# Eighteen-Carbon Thinking Aside: Reading an Acidic Surface, One Edit at a TimeA tyrosine on a surface helix, with acidic residues before and after it in the sequence, marks the middle of this binding site. It offers a flat aromatic face where most of its surroundings offer negative charge. The protein is the DNA mimic protein DMP19 C-terminal domain-containing protein from Capsulimonas. DNA mimic proteins carry acidic surfaces that imitate the charge of DNA.

The binder is a 65-residue minibinder with a loop at its N-terminus followed by helices. Every structure and every outcome below was computed, not measured, and whether any of these designs binds in reality is unknown.

Target sequence: MTITDIVEFVMMRGGDGRFGALNRAQRVVYAISDVDSMTAEYSLYDYYDSNSGKNAAFVVSALKEIGALESSAVIRSANALFPGGQPALDLGQRRNQIEAMGEDVAASIKEIGDQFMNCTDNFAEKFEAFVLANQKDLMAQ

Starting binder sequence: KYPKPPDKPDAEELYTVWQDLIEEYEESLAELGPKNKKTTRLKYAVVHAKVHWVNAVAREEAAAA

This is the structural model for those sequences.
């Protein structure tokens, strides 16, 4: 079973609103893979403007847990642009926050997404090391 | 990068995104190698898109039942 197979299992299990049923190791992998892929595929702005953004506060702690400290700090700086220092959990409320924050803040979120893509903390290696070290918990049903 | 999908994209749209990402991954693998940061990121983007497609298929099958 490859690292990719383990990540796929976790993403399948946690998709479509099933994040809450995941164990902690699974939540770490799900949240990190989701913010990374949403940012790479679409943008960090789109991450916040979608259901994925409900995990924005958690993913800061998840990145820190795997040792990706630069990546964690970069996402934390994007969260800090929101009122109260973190995005609302509810999608509708979070979209209202984004709209109220205006175009300059939207541009800042996109720039922070670029920073996240260019972090030098060996994020990918730390992510894969976490998957291997936690394989038993990640594959738990 | 792709246009933001609707909140509940259909399986056909997600299949296309997944297939396009496979091509991007394969190009990056051939040009930059398996350990390059871009290649690794694309590897997991392919997984992410596949999962979204599988979930959309399941939703559509459930709605048809």
């Amino acid at each position: 079973m490859t690292i990719t197979d383990i990540v796929e299992f976790v993403m399948m299990r946690g998709g479509d609103g099933r994040f809450g049923a995941l164990n902690r190791a699974q939540r770490v992998v799900y949240a990190i893979s989701d913010v990374d892929s949403m940012t790479a595929e679409y943008s960090l702005y789109d991450y916040y403007d979608s259901n994925s953004g409900k995990n924005a506060a958690f993913v800061v702690s998840a990145l820190k847990e795997i040792g990706a400290l630069e990546s964690s700090a970069v996402i934390r700086s994007a969260n800090a642009l929101f009122p109260g220092g973190q995005p609302a959990l509810d999608l509708g409320q979070r979209r209202n926050q984004i709209e109220a924050m205006g175009e300059d803040v939207a541009a800042s979120i996109k720039e922070i997404g670029d920073q996240f893509m260019n972090c030098t903390d060996n994020f990918a290696e730390k992510f894969e090391a976490f998957v291997l070290a936690n394989q038993k918990d990640l594959m738990a049903q | 990068k792709y246009p933001k999908p609707p909140d509940k994209p259909d399986a056909e749209e997600l299949y296309t995104v997944w297939q396009d990402l496979i091509e991007e991954y394969e190009e990056s693998l051939a040009e930059l190698g398996p350990k390059n940061k871009k290649t690794t990121r694309l590897k997991y983007a392919v997984v992410h898109a596949k999962v979204h497609w599988v979930n959309a298929v399941a939703r559509e099958e459930a709605a048809a039942a």

The tyrosine is the target's Y42. In the starting model, the binder's N-terminal loop ran past it, with K1, Y2, K4 and P5 close by. The binder's helix 2 covered the rest of the site. There R41, K43, K50 and R59 paired with the target's D36, E128, E8 and D16, while Y44, V47, V51 and V54 supplied packing between those charges. Each variant below changed one or two residues of the template, meaning the best design so far.

## 1. Y2F + K37A

Y2, in the N-terminal loop, packed on the target's Y42 and shared a backbone-to-backbone H-bond with E41. K37, at the start of the contacts made by helix 2, reached the backbone of the target's M117 and C119 with H-bonds. The variant removed a hydroxyl at one site and a long charged chain at the other.

The pair was predicted to be helpful, and this variant became the template. F2 kept the backbone H-bond and packed on both E41 and Y42, while A37 only grazed A124. A likely reason is that a plain aromatic ring suits the space beside Y42, but the two edits were never separated.

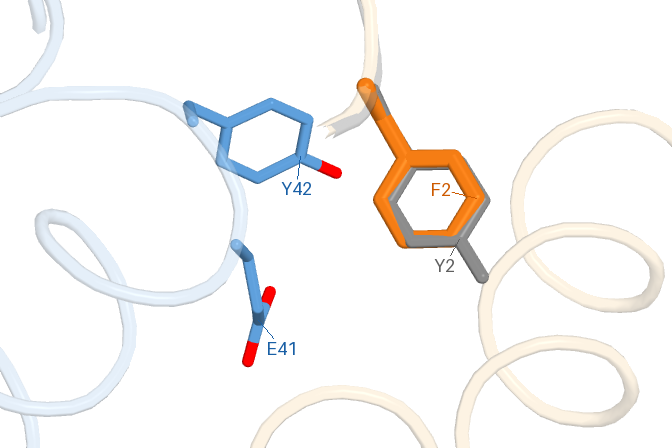
Y2F beside the target's E41 and Y42, with the old side chain in gray, the new one in orange and the target's residues in blue. Throughout, dashed lines are the polar contacts of just the one model drawn; a bond that most other predictions lack is treated as absent in the text.

## 2. Y44T

Y44 sat in helix 2 against the target's T4, V7, F127 and E128. It also made an H-bond to E128, and its backbone made one to S37. Threonine is much smaller and has no ring.

This edit was disfavored by the calculation, so the template stayed as it was. T44 had only slight contact with S33, S37 and F127, and the neighboring K43 lost its salt bridge with E128. The probable cause is the loss of a large aromatic side chain from a partly greasy pocket.

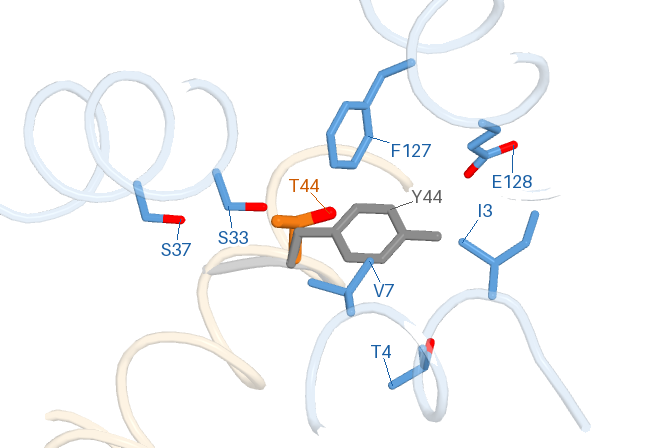
Y44T, with the target's I3, T4, V7, S33, S37, F127 and E128.

## 3. A49P

A49, in the middle of helix 2, made little more than passing contact with the target's E41. Proline is a drastic choice here for what it does to the backbone rather than for its size.

The variant was predicted to weaken binding and was not carried forward. P49 did pack on E41, but F2 no longer did, K4 lost its H-bond to the backbone of D49, and Y44 shifted from V7 toward I3. Proline cannot supply the backbone hydrogen a helix normally uses, so a disturbed helix is a reasonable inference.

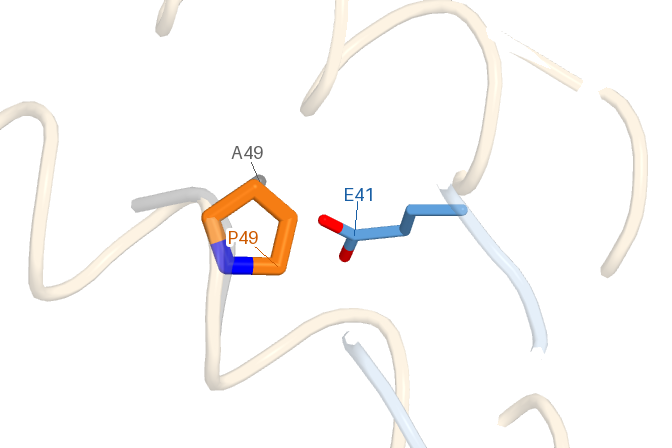
A49P, next to the target's E41.

## 4. E24R + N55F

E24, in helix 1, had no steady contact with the target. N55, far along helix 2, packed on the target's D16. The variant reversed a charge at the first site and put an aromatic ring at the second.

Together the edits were predicted to be harmless, with no real gain, and the template was kept. R24 just brushed A40. F55 spread over M12, G15, D16 and R18, yet R59 lost its salt bridge with D16 and K4 its H-bond to the backbone of D49. The added packing may have been offset by those losses.

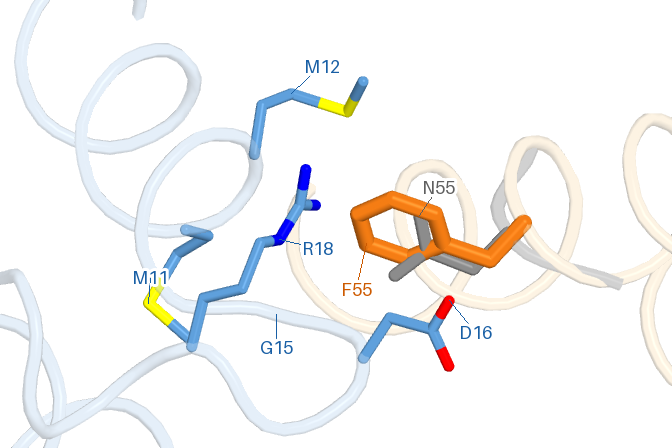
N55F, with the target's M11, M12, G15, D16 and R18.

## 5. A45K

A45 was a small residue in helix 2, packed on the target's E41. Lysine brings length and a positive charge to a neighborhood rich in acids, which looks reasonable on charge alone.

The calculation disfavored it, and the template did not change. K45 packed on S37 and A40 but formed no salt bridge. Around it, H48 lost its H-bond to E41, R41 lost its packing on M117, and K4 lost its H-bond to the backbone of D49. The likeliest explanation is size: the long chain seems to have crowded a close-fitting spot.

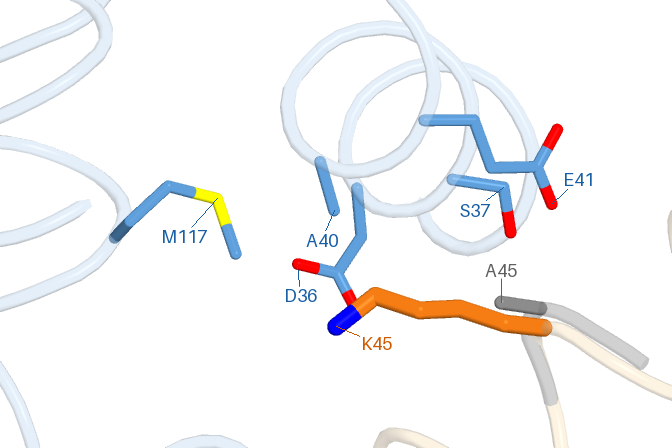
A45K, with the target's D36, S37, A40, E41 and M117.

## 6. L21F

L21 was helix 1's contact with the target, packing on E41. Phenylalanine kept the site hydrophobic while making it larger and aromatic.

Binding was predicted to be about the same, so the template stood. F21 reached A40 as well as E41, but F2 stopped packing on E41. One contact gained against one lost would fit a neutral result.

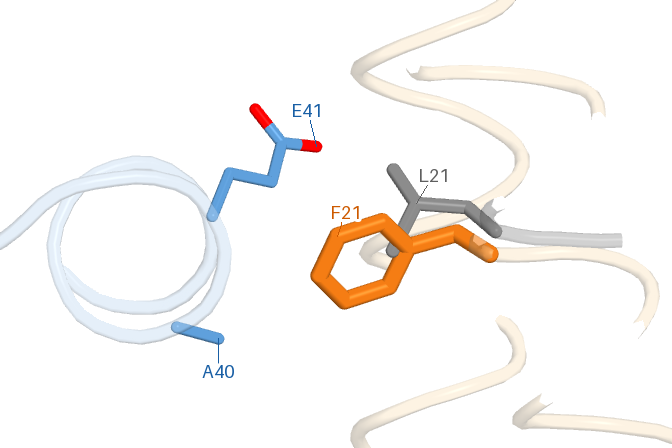
L21F, with the target's A40 and E41.

## 7. R41K

R41, in helix 2, formed a salt bridge with the target's D36, made an H-bond to the backbone of M117, and packed on M117 and F123. Lysine keeps the positive charge but has a smaller end group.

This edit was predicted to be harmless, and the template was retained. K41 held the salt bridge with D36 and the packing on M117, while the H-bond and the contact with F123 disappeared. K1 also lost its packing on E41. The preserved charge pair probably explains why so little changed.

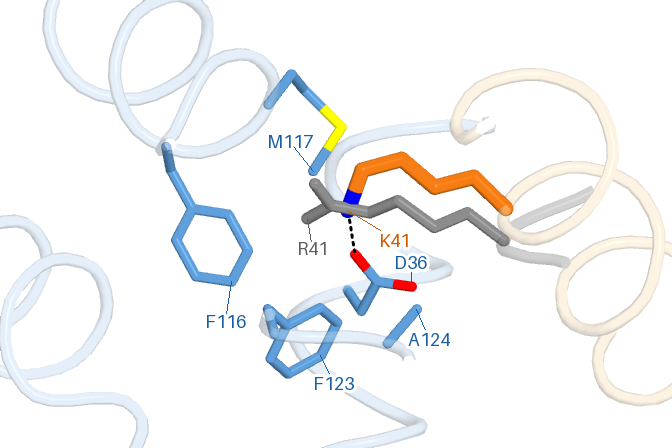
R41K, with the target's D36, F116, M117, F123 and A124.

## 8. R41F + A45K

Here the same arginine, with its salt bridge to D36 and its contacts at M117 and F123, became an uncharged ring. At the same time A45, packed on the target's E41, became lysine again.

The pair was strongly disfavored, by a wide margin, and was dropped. F41 barely met A40, and K45 had only slight contact with E41. The damage extended to the N-terminal loop, where K1 lost its H-bond to the backbone of T39 and F2 its backbone pairing with E41. A45K was already unfavorable alone; losing the charge opposite D36 plausibly made matters worse, though R41F was not tested by itself.

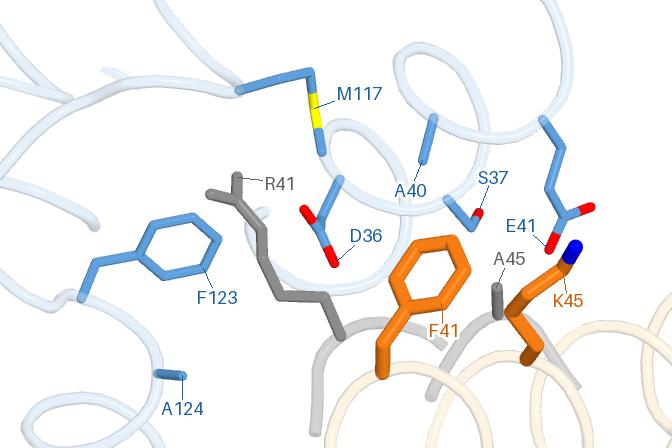
R41F + A45K, with the target's D36, S37, A40, E41, M117, F123 and A124.

## 9. D7W + A37W

D7, in the N-terminal loop, formed a salt bridge with the target's R95, a rare positive charge in this site. A37 merely touched A124. Both became tryptophan, the largest side chain available.

The variant was predicted to be harmful, leaving the template in place. W7 packed on M38, Y42, D46 and S50, and its backbone made an H-bond to D49, whereas W37 found no steady contact. K1 and F2 again lost their H-bonds to T39 and E41. The bulk of W7 may have pushed the loop out of place, but the two edits cannot be told apart.

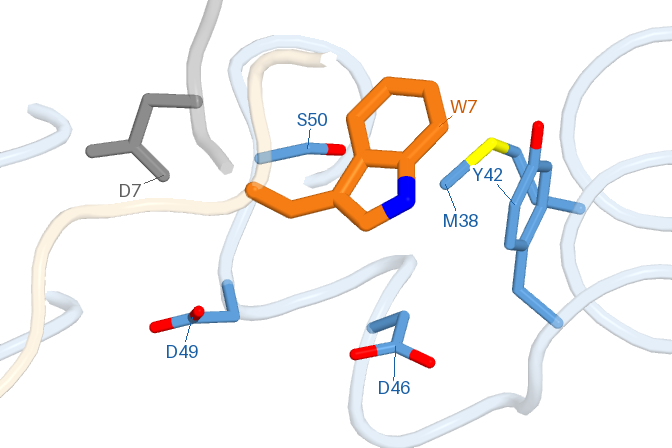
D7W, with the target's M38, Y42, D46, D49 and S50, and the old binder laid onto the new pose.

## 10. K4M

K4, also in the loop, had a salt bridge with the target's D49, an H-bond to that residue's backbone, and packing on D46 and D49. It also sat near R95, a like charge. Methionine is similarly long but uncharged.

The change was predicted to be harmless, no better and no worse, and the template remained. M4 packed on M38, Y42 and D46, while K1 lost its packing on E41. Hydrophobic contact, together with relief from R95, may have made up for the missing salt bridge.

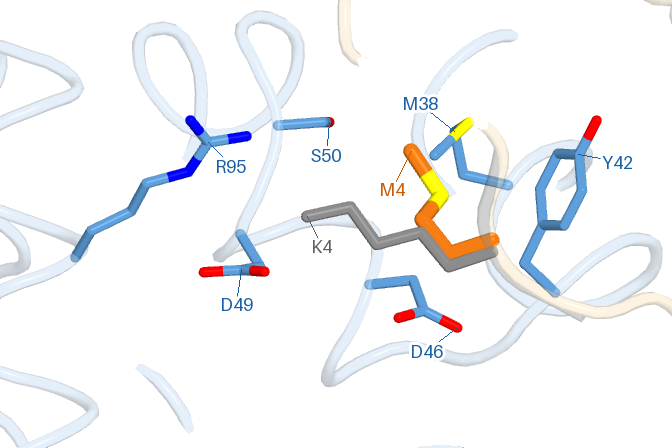
K4M, with the target's M38, Y42, D46, D49, S50 and R95.

## 11. R59H

R59, near the end of helix 2, formed a salt bridge with the target's D16. Histidine is shorter and, at neutral pH, often uncharged.

The calculation saw almost no difference, and the template was kept. H59 made an H-bond to D16 and packed on it. A polar partner for D16 was still present, which could be why the exchange cost little.

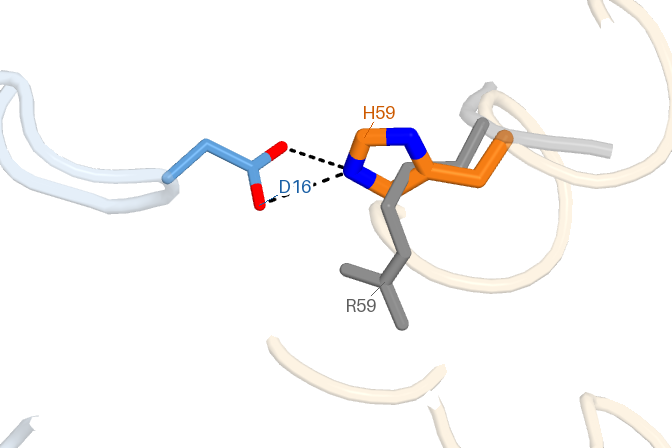
R59H, opposite the target's D16.

## 12. K43F

K43, in helix 2, formed a salt bridge with the target's E128, beside the spot filled by Y44. Phenylalanine exchanged that charge for a ring.

This variant was predicted to weaken binding and went no further. F43 packed on T4, but nothing replaced the salt bridge. The simplest reading is that an uncharged ring was a poor substitute for a positive charge facing E128.

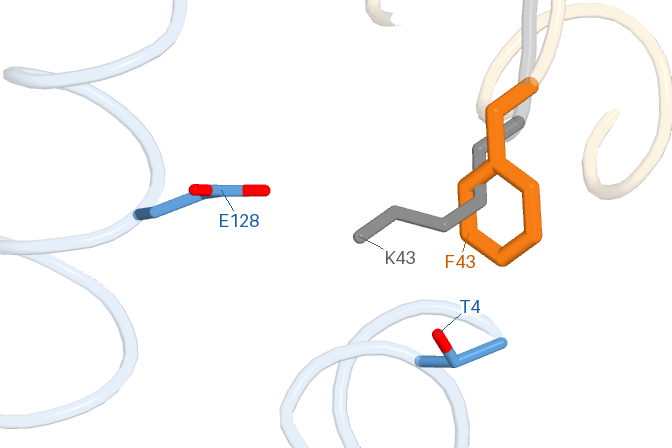
K43F, with the target's T4 and E128.

## 13. P3A + K4F

P3 had slight contact with the target's Y42. K4 had its salt bridge and backbone H-bond at D49, with R95 nearby. The variant trimmed the proline and placed an aromatic ring at position 4.

Predicted binding was essentially unchanged, so the template held. A3 still only skimmed Y42, and F4 packed on M38, Y42, D46 and S50. As with methionine, broader packing may have compensated for the lost charge pair.

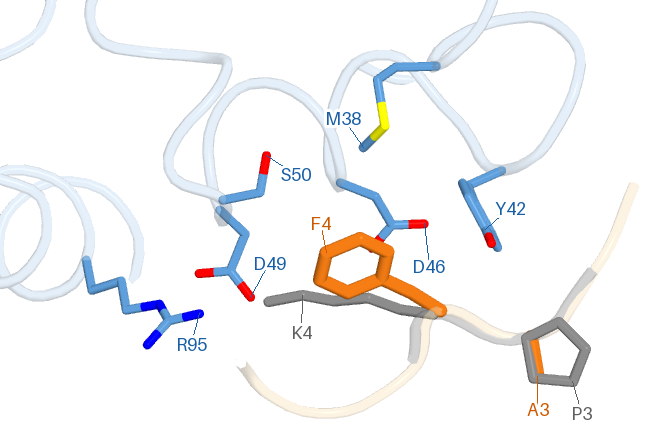
P3A + K4F, with the target's M38, Y42, D46, D49, S50 and R95.

## 14. Y44N + A45S

Y44 returned to the test, with its packing on T4, V7, F127 and E128 and its H-bonds to S37 and E128. It became asparagine, small and polar. Next to it A45, packed on E41, became the only slightly larger serine.

The pair was disfavored, and the template stayed. N44 had only marginal contact with S37 and F127. S45 still packed on E41, but H48 no longer did. The missing aromatic ring is the likely problem, although this variant alone cannot assign the blame.

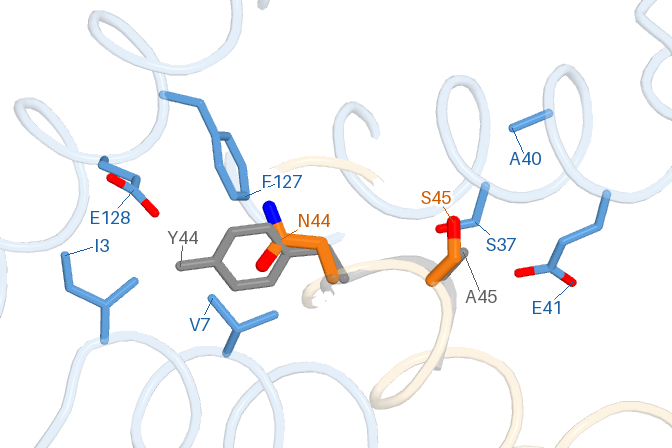
Y44N + A45S, with the target's I3, V7, S37, A40, E41, F127 and E128.

## 15. Y44N

This variant made the asparagine edit alone, giving up the same contacts of Y44 with T4, V7, F127, E128 and S37 while leaving A45 untouched.

It too was predicted to be harmful, and the template was unchanged. N44 lightly touched D36, S37 and F127, and V47 picked up packing on T4. Since Y44N was unfavorable without A45S, the loss of the tyrosine is enough to account for a worse result.

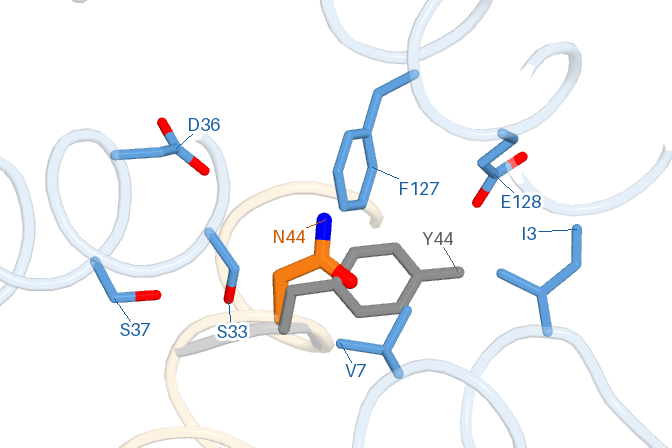
Y44N, with the target's I3, V7, S33, D36, S37, F127 and E128.

## 16. N55Y

N55 packed on the target's D16. Tyrosine brought a ring, as phenylalanine had, plus a hydroxyl.

The edit was predicted to be harmless but not useful, and it was not adopted. Y55 packed on M12, G15, D16 and R18, with H-bonds to R18 and to the backbone of M12. R59 lost its salt bridge with D16, just as it had with phenylalanine at 55. That loss may have balanced the new contacts.

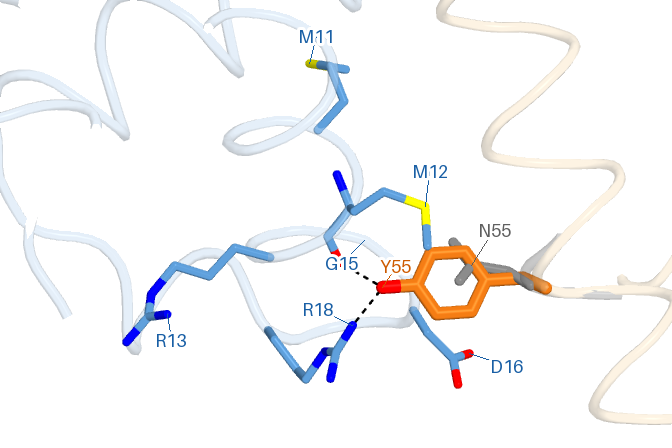
N55Y, with the target's M11, M12, R13, G15, D16 and R18.

## 17. K4S + H48R

K4 once more gave up its salt bridge and backbone H-bond at D49, this time for a short polar serine. H48, in helix 2, made H-bonds to the target's D34 and E41 and packed on S37, M38 and E41; arginine gave it a full positive charge.

The two together were predicted to be harmless, without improvement, so the template carried on. S4 made an H-bond to D46. R48 formed salt bridges with D34 and E41 and packed on M11, D34, S37 and M38. Histidine may already have served those acids well enough, but a small effect from either edit could hide the other.

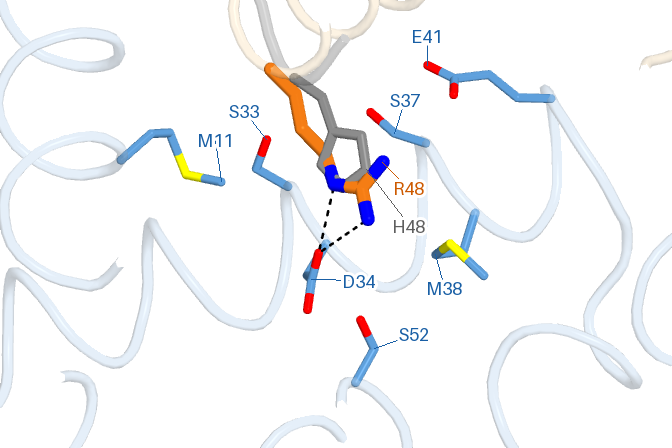
H48R, with the target's M11, S33, D34, S37, M38, E41 and S52.

## 18. P9M

P9, late in the N-terminal loop, had no steady contact with the target. Methionine is flexible and hydrophobic, and it frees the backbone from proline's ring.

The edit was favored by the calculation, and the variant became the template. M9 itself only brushed Y42. Nearby, P5 gained packing on D46 and P6 on M38 and Y42, while K4 lost its contacts with D46 and D49. A more flexible loop might have let the prolines settle, but the contacts do not firmly explain the gain.

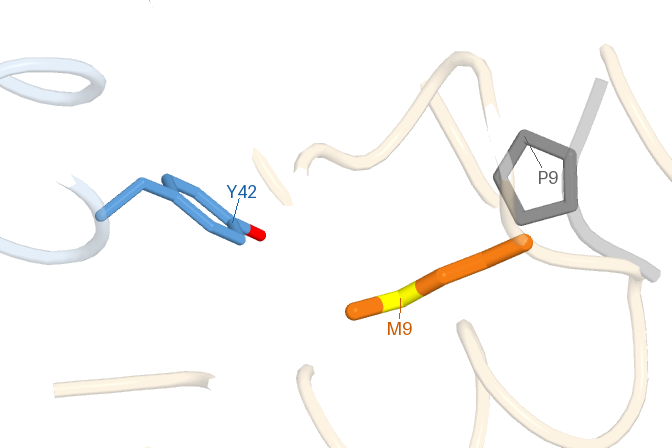
P9M, near the target's Y42.

## The final design

The overall best was the last variant, carrying Y2F, K37A and P9M. It was predicted to bind better than the starting design, with a confident modelled interface. In that model K8 formed a salt bridge with D49, and D7 made H-bonds to N51.

Final binder sequence: KFPKPPDKMDAEELYTVWQDLIEEYEESLAELGPKNAKTTRLKYAVVHAKVHWVNAVAREEAAAA

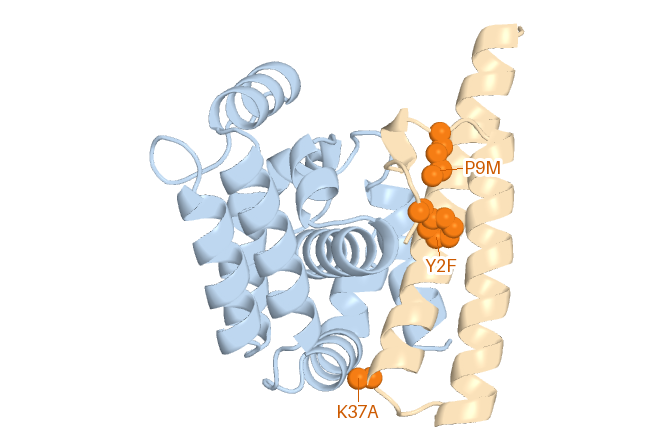
The whole final complex, with the target in pale blue, the binder in pale orange, and the side chains that differ from the start as orange spheres.

## What this target wants from a binder

The predictions favor a large aromatic side chain at binder position 44, against the target's T4, V7, F127 and E128. This is the clearest lesson, since threonine and asparagine were both disfavored there. Next to it, position 43 favors a positive charge facing E128; phenylalanine was the only alternative tried.

Position 41 also appears to want a positive charge, opposite D36. Lysine was as good as arginine, while phenylalanine appeared only in a strongly disfavored pair. Position 45 favors a small residue: lysine was unfavorable alone, and serine was tried only alongside a harmful edit. Proline at 49, inside helix 2, is best avoided.

In the N-terminal loop, phenylalanine at position 2 sits well beside Y42, though its benefit was never separated from that of K37A. Methionine at 9 was helpful for reasons that remain unclear. Tryptophan at 7 is a doubtful choice, since it was tested only with a second tryptophan at 37. Both variants that lost the backbone H-bonds of K1 and F2 to T39 and E41 were disfavored, so keeping that loop in place seems wise.

Other positions were tolerant. Position 4 accepted methionine, and also phenylalanine and serine in paired variants. Position 55 accepted tyrosine, and phenylalanine in a pair; position 21 accepted phenylalanine, and position 59 histidine. H48R was neutral alongside K4S. K50, V51 and V54 contact E8, M11 and M12 in the final model, but they were never varied, so their importance remains an assumption.

The broad pattern is positive charge placed opposite particular acids, with aromatic packing between them. Extra charge or bulk was not predicted to help merely because the surface is acidic.